Nanobody Design Against RNase VapC

The target is bacterial RNase VapC, with this sequence: MKVFFDASALVPLVYTRDQWHFTVRRHLALLGQGRPFTMVTSNWTLYEALTIVKRAGHHRVVELHRYAAKAMDIVAVNPAAESEALRRFVGWSDKTASVVDHANLLAALASGCDAILTFDADFLPIAQGTGIRVLGAR

The starting nanobody, numbered sequentially along its chain: QVQLVESGGGLVQAGGSLRLSCAASGSILSASITGWYRQAPGKQRELVAAIINEDIKLYADSVKGRFTLSRDNAKNTVYLQMNSLKPEDTAVYYCNVEDGEEYWGQGTQVTVSS

Every structure here is computed, and every verdict on binding comes from a prediction of the interface, not from a measurement.

Trial 1. Problem: Classify the p.Ile56Leu variant, in the binder's CDR2, as predicted to enhance, reduce or preserve affinity relative to the parent, the best design so far. Solution: Predicted to reduce it, so the starting design remains the parent. Ile56 rests against target Met1 and Leu135, whereas the variant cannot be placed reliably. Leucine is similarly hydrophobic and only branches farther from the backbone, so the contacts offer no clear explanation.

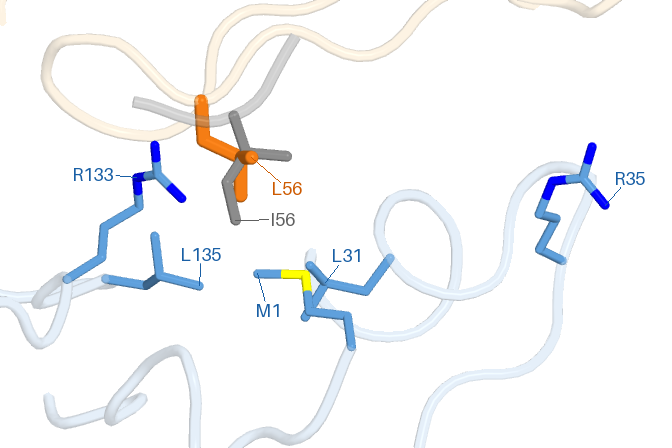
The p.Ile56Leu swap near target Met1, Arg133 and Leu135, with the old side chain gray, the new one orange and target residues blue. Throughout, dashed lines are the polar contacts of just the one model drawn; some don't hold up in repeat predictions, and the text doesn't count them.

Trial 2. Problem: Any predicted binding penalty from p.Ser32Ile/p.Ile56Glu, in CDR1 and CDR2? Solution: Yes, a penalty, and the parent stays. Ser32 lies against target Gly136 and Ile56 against target Met1 and Leu135, but the variant has no dependable pose. A charge probably suits that oily patch poorly, although the added bulk at binder position 32 could also be responsible.

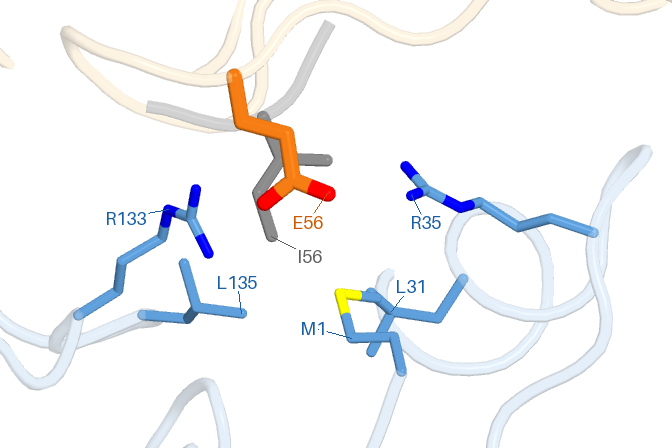
The p.Ile56Glu swap, overlaid on the parent's pose, near target Met1, Arg133 and Leu135.

Trial 3. Problem: How would the CDR2 pair p.Asn53Phe/p.Glu54Phe change modelled engagement with the target? Solution: It weakens engagement and is dropped. Asn53 hydrogen-bonds to the backbone of target Val134, Gly136 and Ala137, while Glu54 forms a salt bridge with target Arg138. Phenylalanine side chains can do neither job, which may be why no convincing complex emerges.

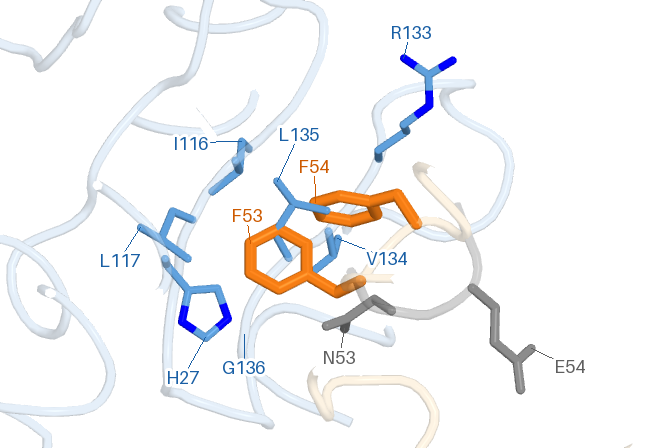
The p.Asn53Phe/p.Glu54Phe swaps, overlaid on the parent's pose, near target Arg133, Val134, Leu135 and Gly136.

Trial 4. Problem: Is the CDR2 variant p.Leu58Val expected to bind less or more avidly than the parent? Solution: Far more avidly, and it becomes the parent. Leu58 touches target Leu30; the shorter valine keeps that contact and adds target Gln33. Elsewhere, binder Glu98 loses its salt bridge to target Arg26, Glu102 stops packing against that arginine, and Asp55 stops packing against target Arg133. The gain despite these losses suggests that a compact hydrophobic side chain seats the binder better at the end of the target helix.

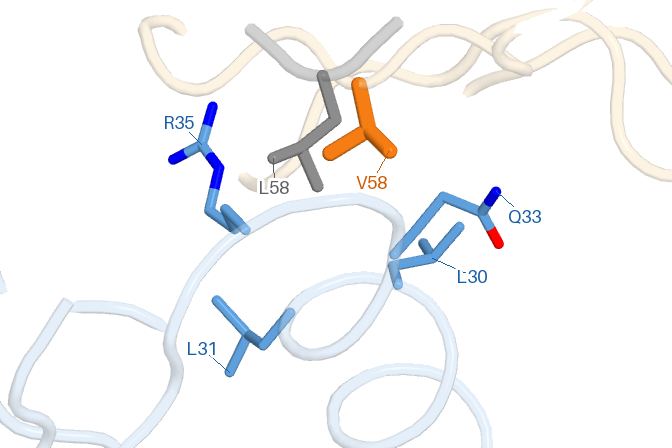
The p.Leu58Val swap near target Leu30, Leu31 and Gln33.

Trial 5. Problem: Does p.Ser32Ile/p.Asn53Phe, in CDR1 and CDR2, count as affinity-enhancing, affinity-reducing or neutral in the prediction? Solution: Strongly affinity-reducing, so the parent stands. Ser32 adjoins target Gly136, and Asn53 bonds to the backbone of the same stretch. The variant finds no reliable placement, perhaps because bulky hydrophobic groups crowd this segment and leave its backbone without a partner. Neither swap has been tried alone.

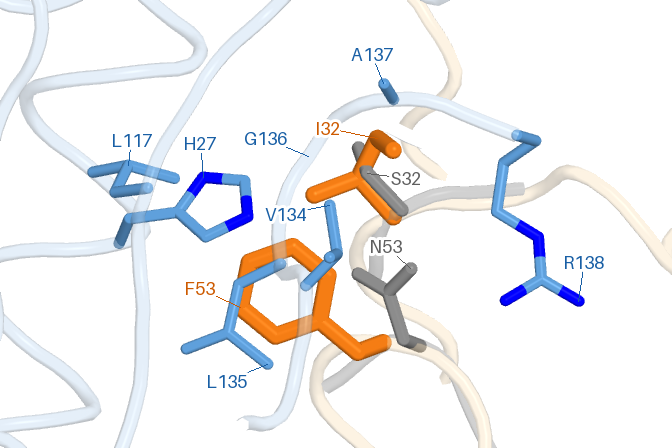
The p.Ser32Ile/p.Asn53Phe swaps, overlaid on the parent's pose, near target Val134, Gly136 and Ala137.

Trial 6. Problem: Is there a computed binding penalty from p.Ile33Val/p.Asn53Trp, in CDR1 and CDR2? Solution: Yes, a large one, and the pair is discarded. Ile33 lies across target Arg26, His27 and Leu30, and Asn53 holds the target backbone around Val134. The variant's pose is uncertain. Valine may cover too little of the helix, or tryptophan may be too large to replace asparagine.

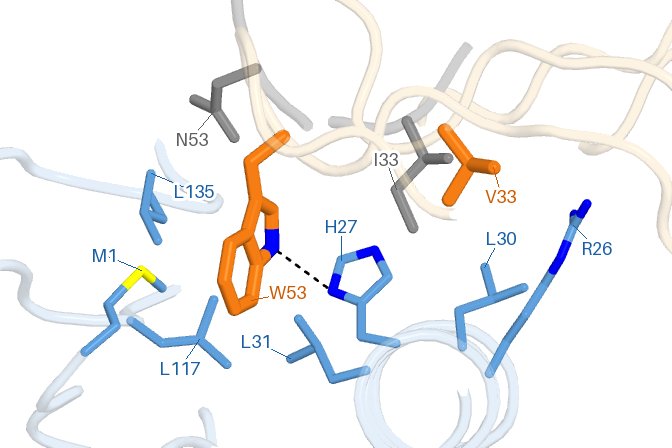
The p.Ile33Val/p.Asn53Trp swaps near target Arg26, His27, Leu30 and Leu135.

Trial 7. Problem: What would p.Asn53Pro/p.Glu98Leu, in CDR2 and CDR3, do to predicted engagement? Solution: It weakens engagement greatly, leaving the parent in place. Proline gives up Asn53's hydrogen bonds and only grazes target Leu135. Leu98 packs against target Thr23 and Arg26 but lacks Glu98's hydrogen bonds to the threonine. Binder Ala31 gains contact with target Arg138, while Leu47 loses target Gln33 and Asp55 loses a salt bridge to target Arg133. New packing seems a poor substitute for these polar links.

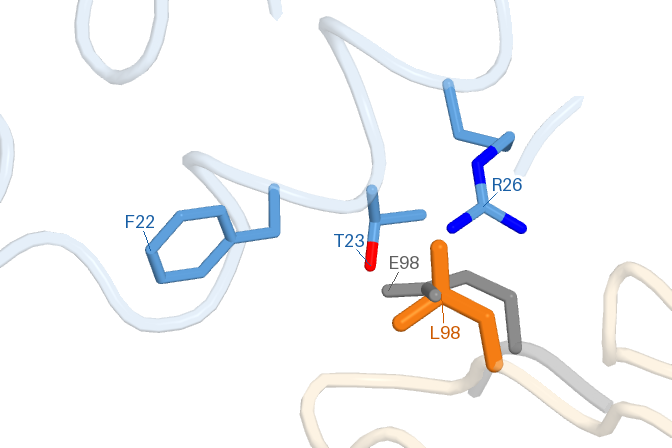
The p.Glu98Leu swap near target Phe22, Thr23 and Arg26.

Trial 8. Problem: Would p.Ile33Leu/p.Asn96Ala, in CDR1 and CDR3, be modelled as binding less or more avidly than the parent? Solution: Much less avidly, so it is set aside. Leu33 meets the same target residues as Ile33, but Ala96 cannot make Asn96's hydrogen bond to target Arg26, and binder Glu98's restored salt bridge to that arginine does not rescue the design. The missing hydrogen bond is the likelier cause, though leucine's shape may contribute.

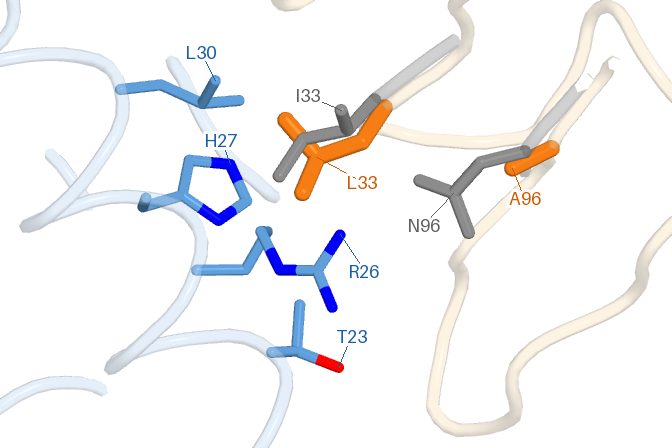
The p.Ile33Leu/p.Asn96Ala swaps near target Arg26, His27 and Leu30.

Trial 9. Problem: Classify the predicted effect on affinity of p.Tyr59Ala/p.Gly100Pro, in CDR2 and CDR3. Solution: Sharply affinity-reducing; the parent is kept. Binder position 59 only brushes target Gln33, before and after. Pro100 retains glycine's backbone hydrogen bond to target Thr23 and adds packing against target Trp20, while binder Glu98 regains its bridge to target Arg26. These contacts do not explain the loss. Proline might strain the loop, or the tyrosine might support the binder's own structure.

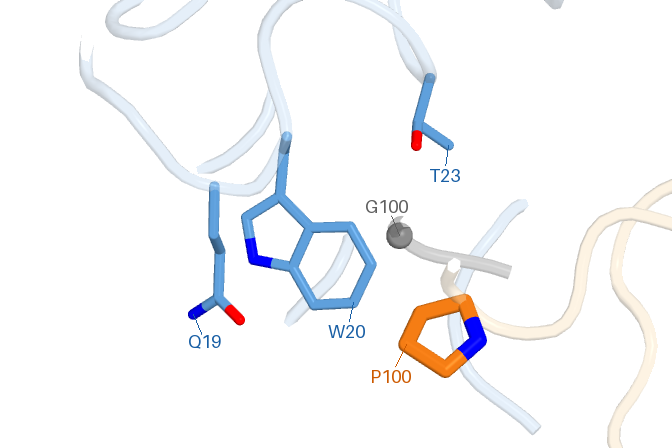
The p.Gly100Pro swap near target Gln19, Trp20 and Thr23.

Trial 10. Problem: Any expected binding penalty from p.Ser32Thr/p.Glu102Trp, in CDR1 and CDR3? Solution: Yes, a clear one, and the parent is unchanged. Thr32 touches target Gly136 as serine does, while Trp102 replaces a salt bridge to target Arg26 with packing. Binder Glu98 picks up a bridge to Arg26, but target Arg133 loses its bridge to Asp55 and its contact with Ile56. The lost charge pairs are a plausible cause.

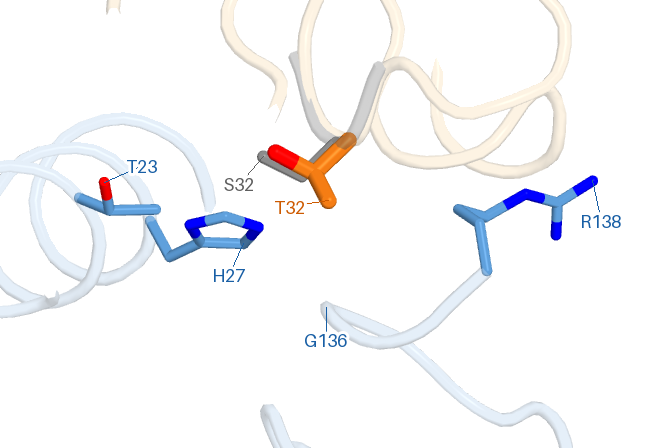
The p.Ser32Thr swap near target Thr23, His27, Gly136 and Arg138.

Trial 11. Problem: How would the CDR3 pair p.Asp99Ile/p.Gly100Leu alter computed engagement? Solution: It weakens engagement severely and is not retained. Asp99 skims target Trp20, and the backbone of Gly100 hydrogen-bonds to target Thr23; the variant has no trustworthy pose. Glycine allows backbone angles that other residues resist, so this loop may need it, but removing the neighboring charge could matter too.

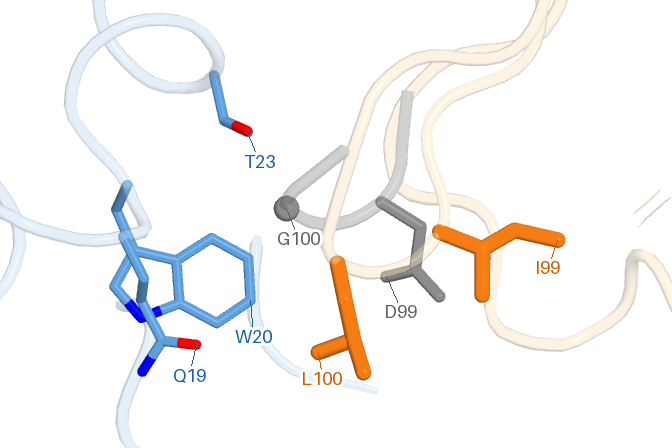
The p.Asp99Ile/p.Gly100Leu swaps, overlaid on the parent's pose, near target Gln19, Trp20 and Thr23.

Trial 12. Problem: Is p.Asp55Glu/p.Glu98Asn, in CDR2 and CDR3, predicted to bind less or more avidly than the parent? Solution: Far less avidly, so the parent holds. Glu55 preserves the salt bridge to target Arg133 and packs against it, though binder Ile56 loses contact with that arginine. Asn98 still hydrogen-bonds to target Thr23, but lacks Glu98's packing there and its bond to the threonine's backbone. Asparagine may be too short, or the longer Glu55 may disturb its neighbor.

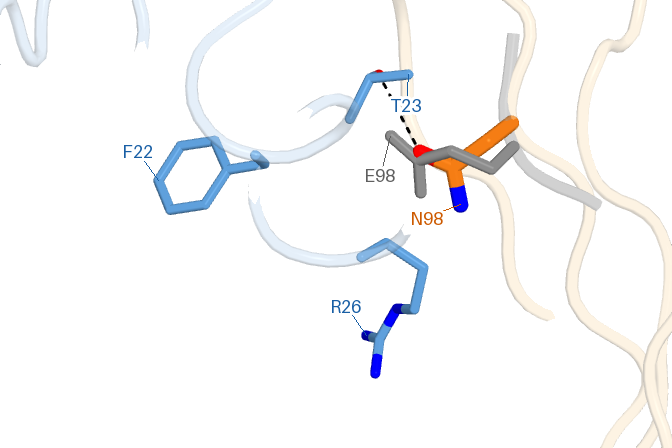
The p.Glu98Asn swap near target Phe22, Thr23 and Arg26.

Trial 13. Problem: Is p.Ile33Phe/p.Tyr59Lys, in CDR1 and CDR2, modelled as affinity-enhancing, affinity-reducing or neutral? Solution: Heavily affinity-reducing, and neither swap is kept. Ile33 fits against target Arg26, His27 and Leu30, whereas Tyr59 hardly reaches target Gln33. The variant cannot be positioned with confidence. A rigid ring may fit the helix badly, but replacing Tyr59 also accompanies the loss in trial 9, so the cause remains open.

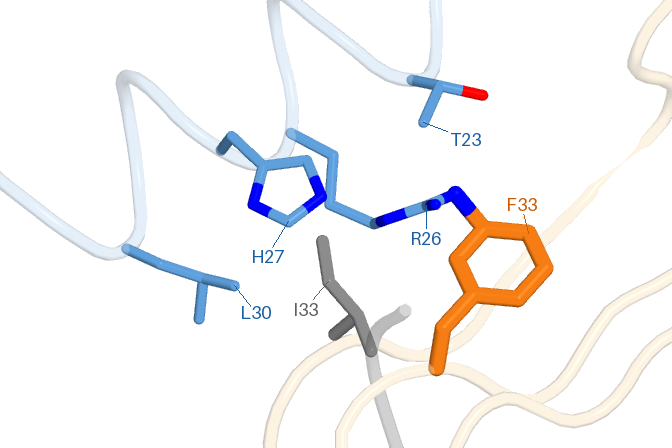
The p.Ile33Phe swap near target Arg26, His27 and Leu30.

Trial 14. Problem: Does p.Ser32Pro/p.Ile56Leu, in CDR1 and CDR2, carry a predicted binding penalty? Solution: None; it is a bonus, and this variant becomes the parent. Pro32 keeps serine's contact with target Gly136 and adds target Arg138, while binder Asn53 gains packing against Gly136. Leu56 touches target Met1, Arg133 and Leu135, just as Ile56 does. Proline may steady CDR1 in a useful shape, though its share is not isolated. The leucine that loses in trial 1 is now accompanied by Val58 and Pro32, so its effect appears to depend on context.

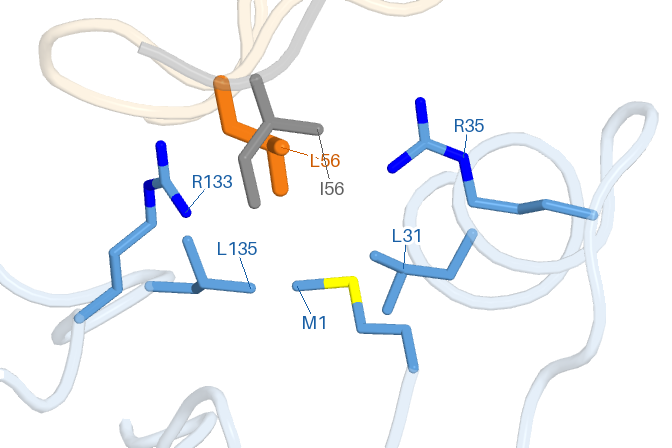
The p.Ile56Leu swap near target Met1, Arg133 and Leu135.

Trial 15. Problem: How is p.Leu29Ala/p.Ile52Leu, in CDR1 and CDR2, expected to change engagement? Solution: It strengthens engagement, and both swaps are carried forward. Binder position 29 has no lasting target contact with either side chain. Leu52 keeps target Leu30 and Leu31 but releases Leu135, and binder Asn53 lets go of target Gly136 and Ala137. In exchange, target Arg138 gains a hydrogen bond from binder Ser30 and packing from Asp99. A better hold on that terminal arginine may outweigh the losses, but neither swap can be credited alone.

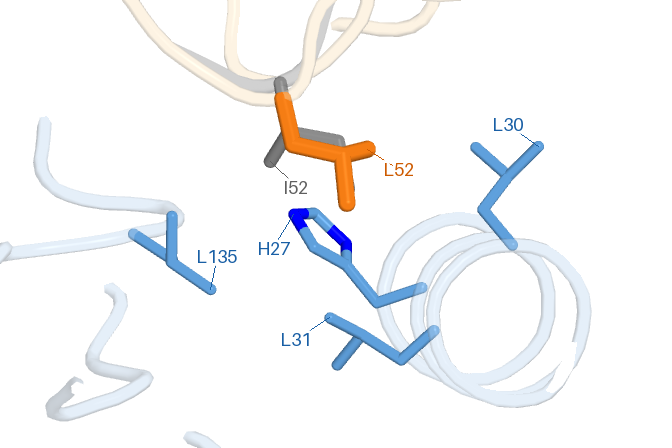
The p.Ile52Leu swap near target Leu30, Leu31 and Leu135.

Trial 16. Problem: Would p.Pro32Thr/p.Ala50Ile, in CDR1 and CDR2, bind less or more avidly than the parent in the model? Solution: Much less avidly, so the parent stays. In this parent, Pro32 sits against target Thr23 and Gly136, and Ala50 against target Leu30. The variant yields no credible pose. Isoleucine may overfill the space beside Leu30, or threonine may relax a loop that proline holds in shape.

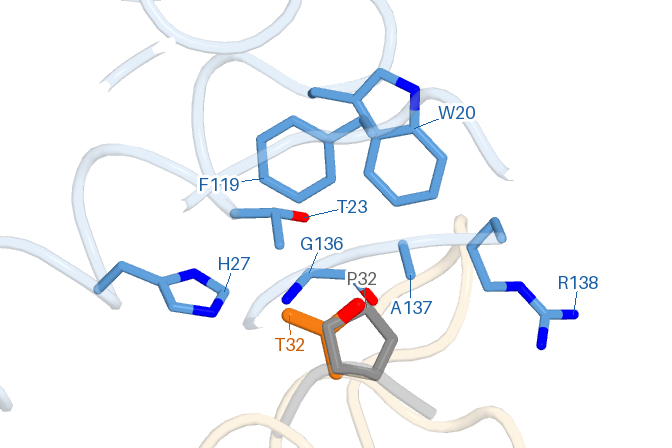
The p.Pro32Thr swap, overlaid on the parent's pose, near target Thr23, Gly136 and Arg138.

The best design comes from trial 15 and carries p.Leu29Ala/p.Ser32Pro/p.Ile52Leu/p.Ile56Leu/p.Leu58Val. It has a confidently modelled interface and is predicted to bind far better than the start.

Its sequence: QVQLVESGGGLVQAGGSLRLSCAASGSIASAPITGWYRQAPGKQRELVAAILNEDLKVYADSVKGRFTLSRDNAKNTVYLQMNSLKPEDTAVYYCNVEDGEEYWGQGTQVTVSS

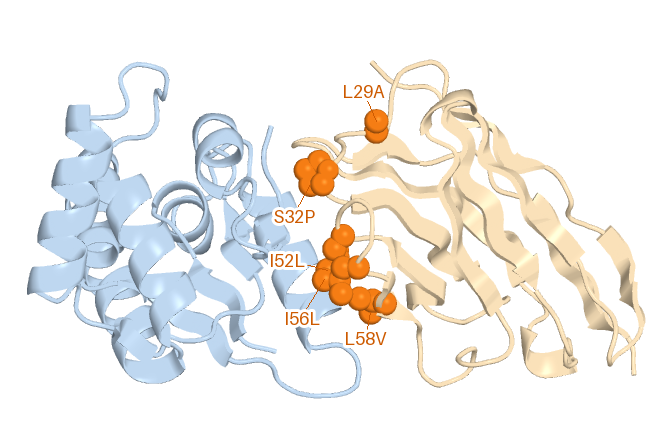
The whole final complex, with the target pale blue, the binder pale orange and side chains that differ from the start as orange spheres.

The predictions favor modestly sized hydrophobic side chains around target Leu30, supplied by binder Ile33, Leu47, Ala50, Leu52 and Val58, with Leu56 covering target Met1 and Leu135. Valine at binder position 58 is the only improvement traced to a single swap. Compact Pro32 fits between target Thr23 and Gly136.

Around this core, they favor polar partners. Target Arg26 takes hydrogen bonds from binder Tyr37 and Asn96 and a salt bridge from Glu102. Target Thr23 bonds to binder Glu98 and the backbone of Gly100, and the backbone of target Val134 bonds to binder Asn53. Target Arg133 pairs with binder Asp55, and target Arg138 with binder Asp99 and Ser30.

They disfavor trading these polar residues for hydrophobic ones, especially Asn53, and replacing binder Ile33, Tyr59 or Gly100, although all that evidence comes from paired swaps. An extra contact is not enough by itself: the bridge from binder Glu98 to target Arg26 disappears in the largest predicted gain and returns in several losses.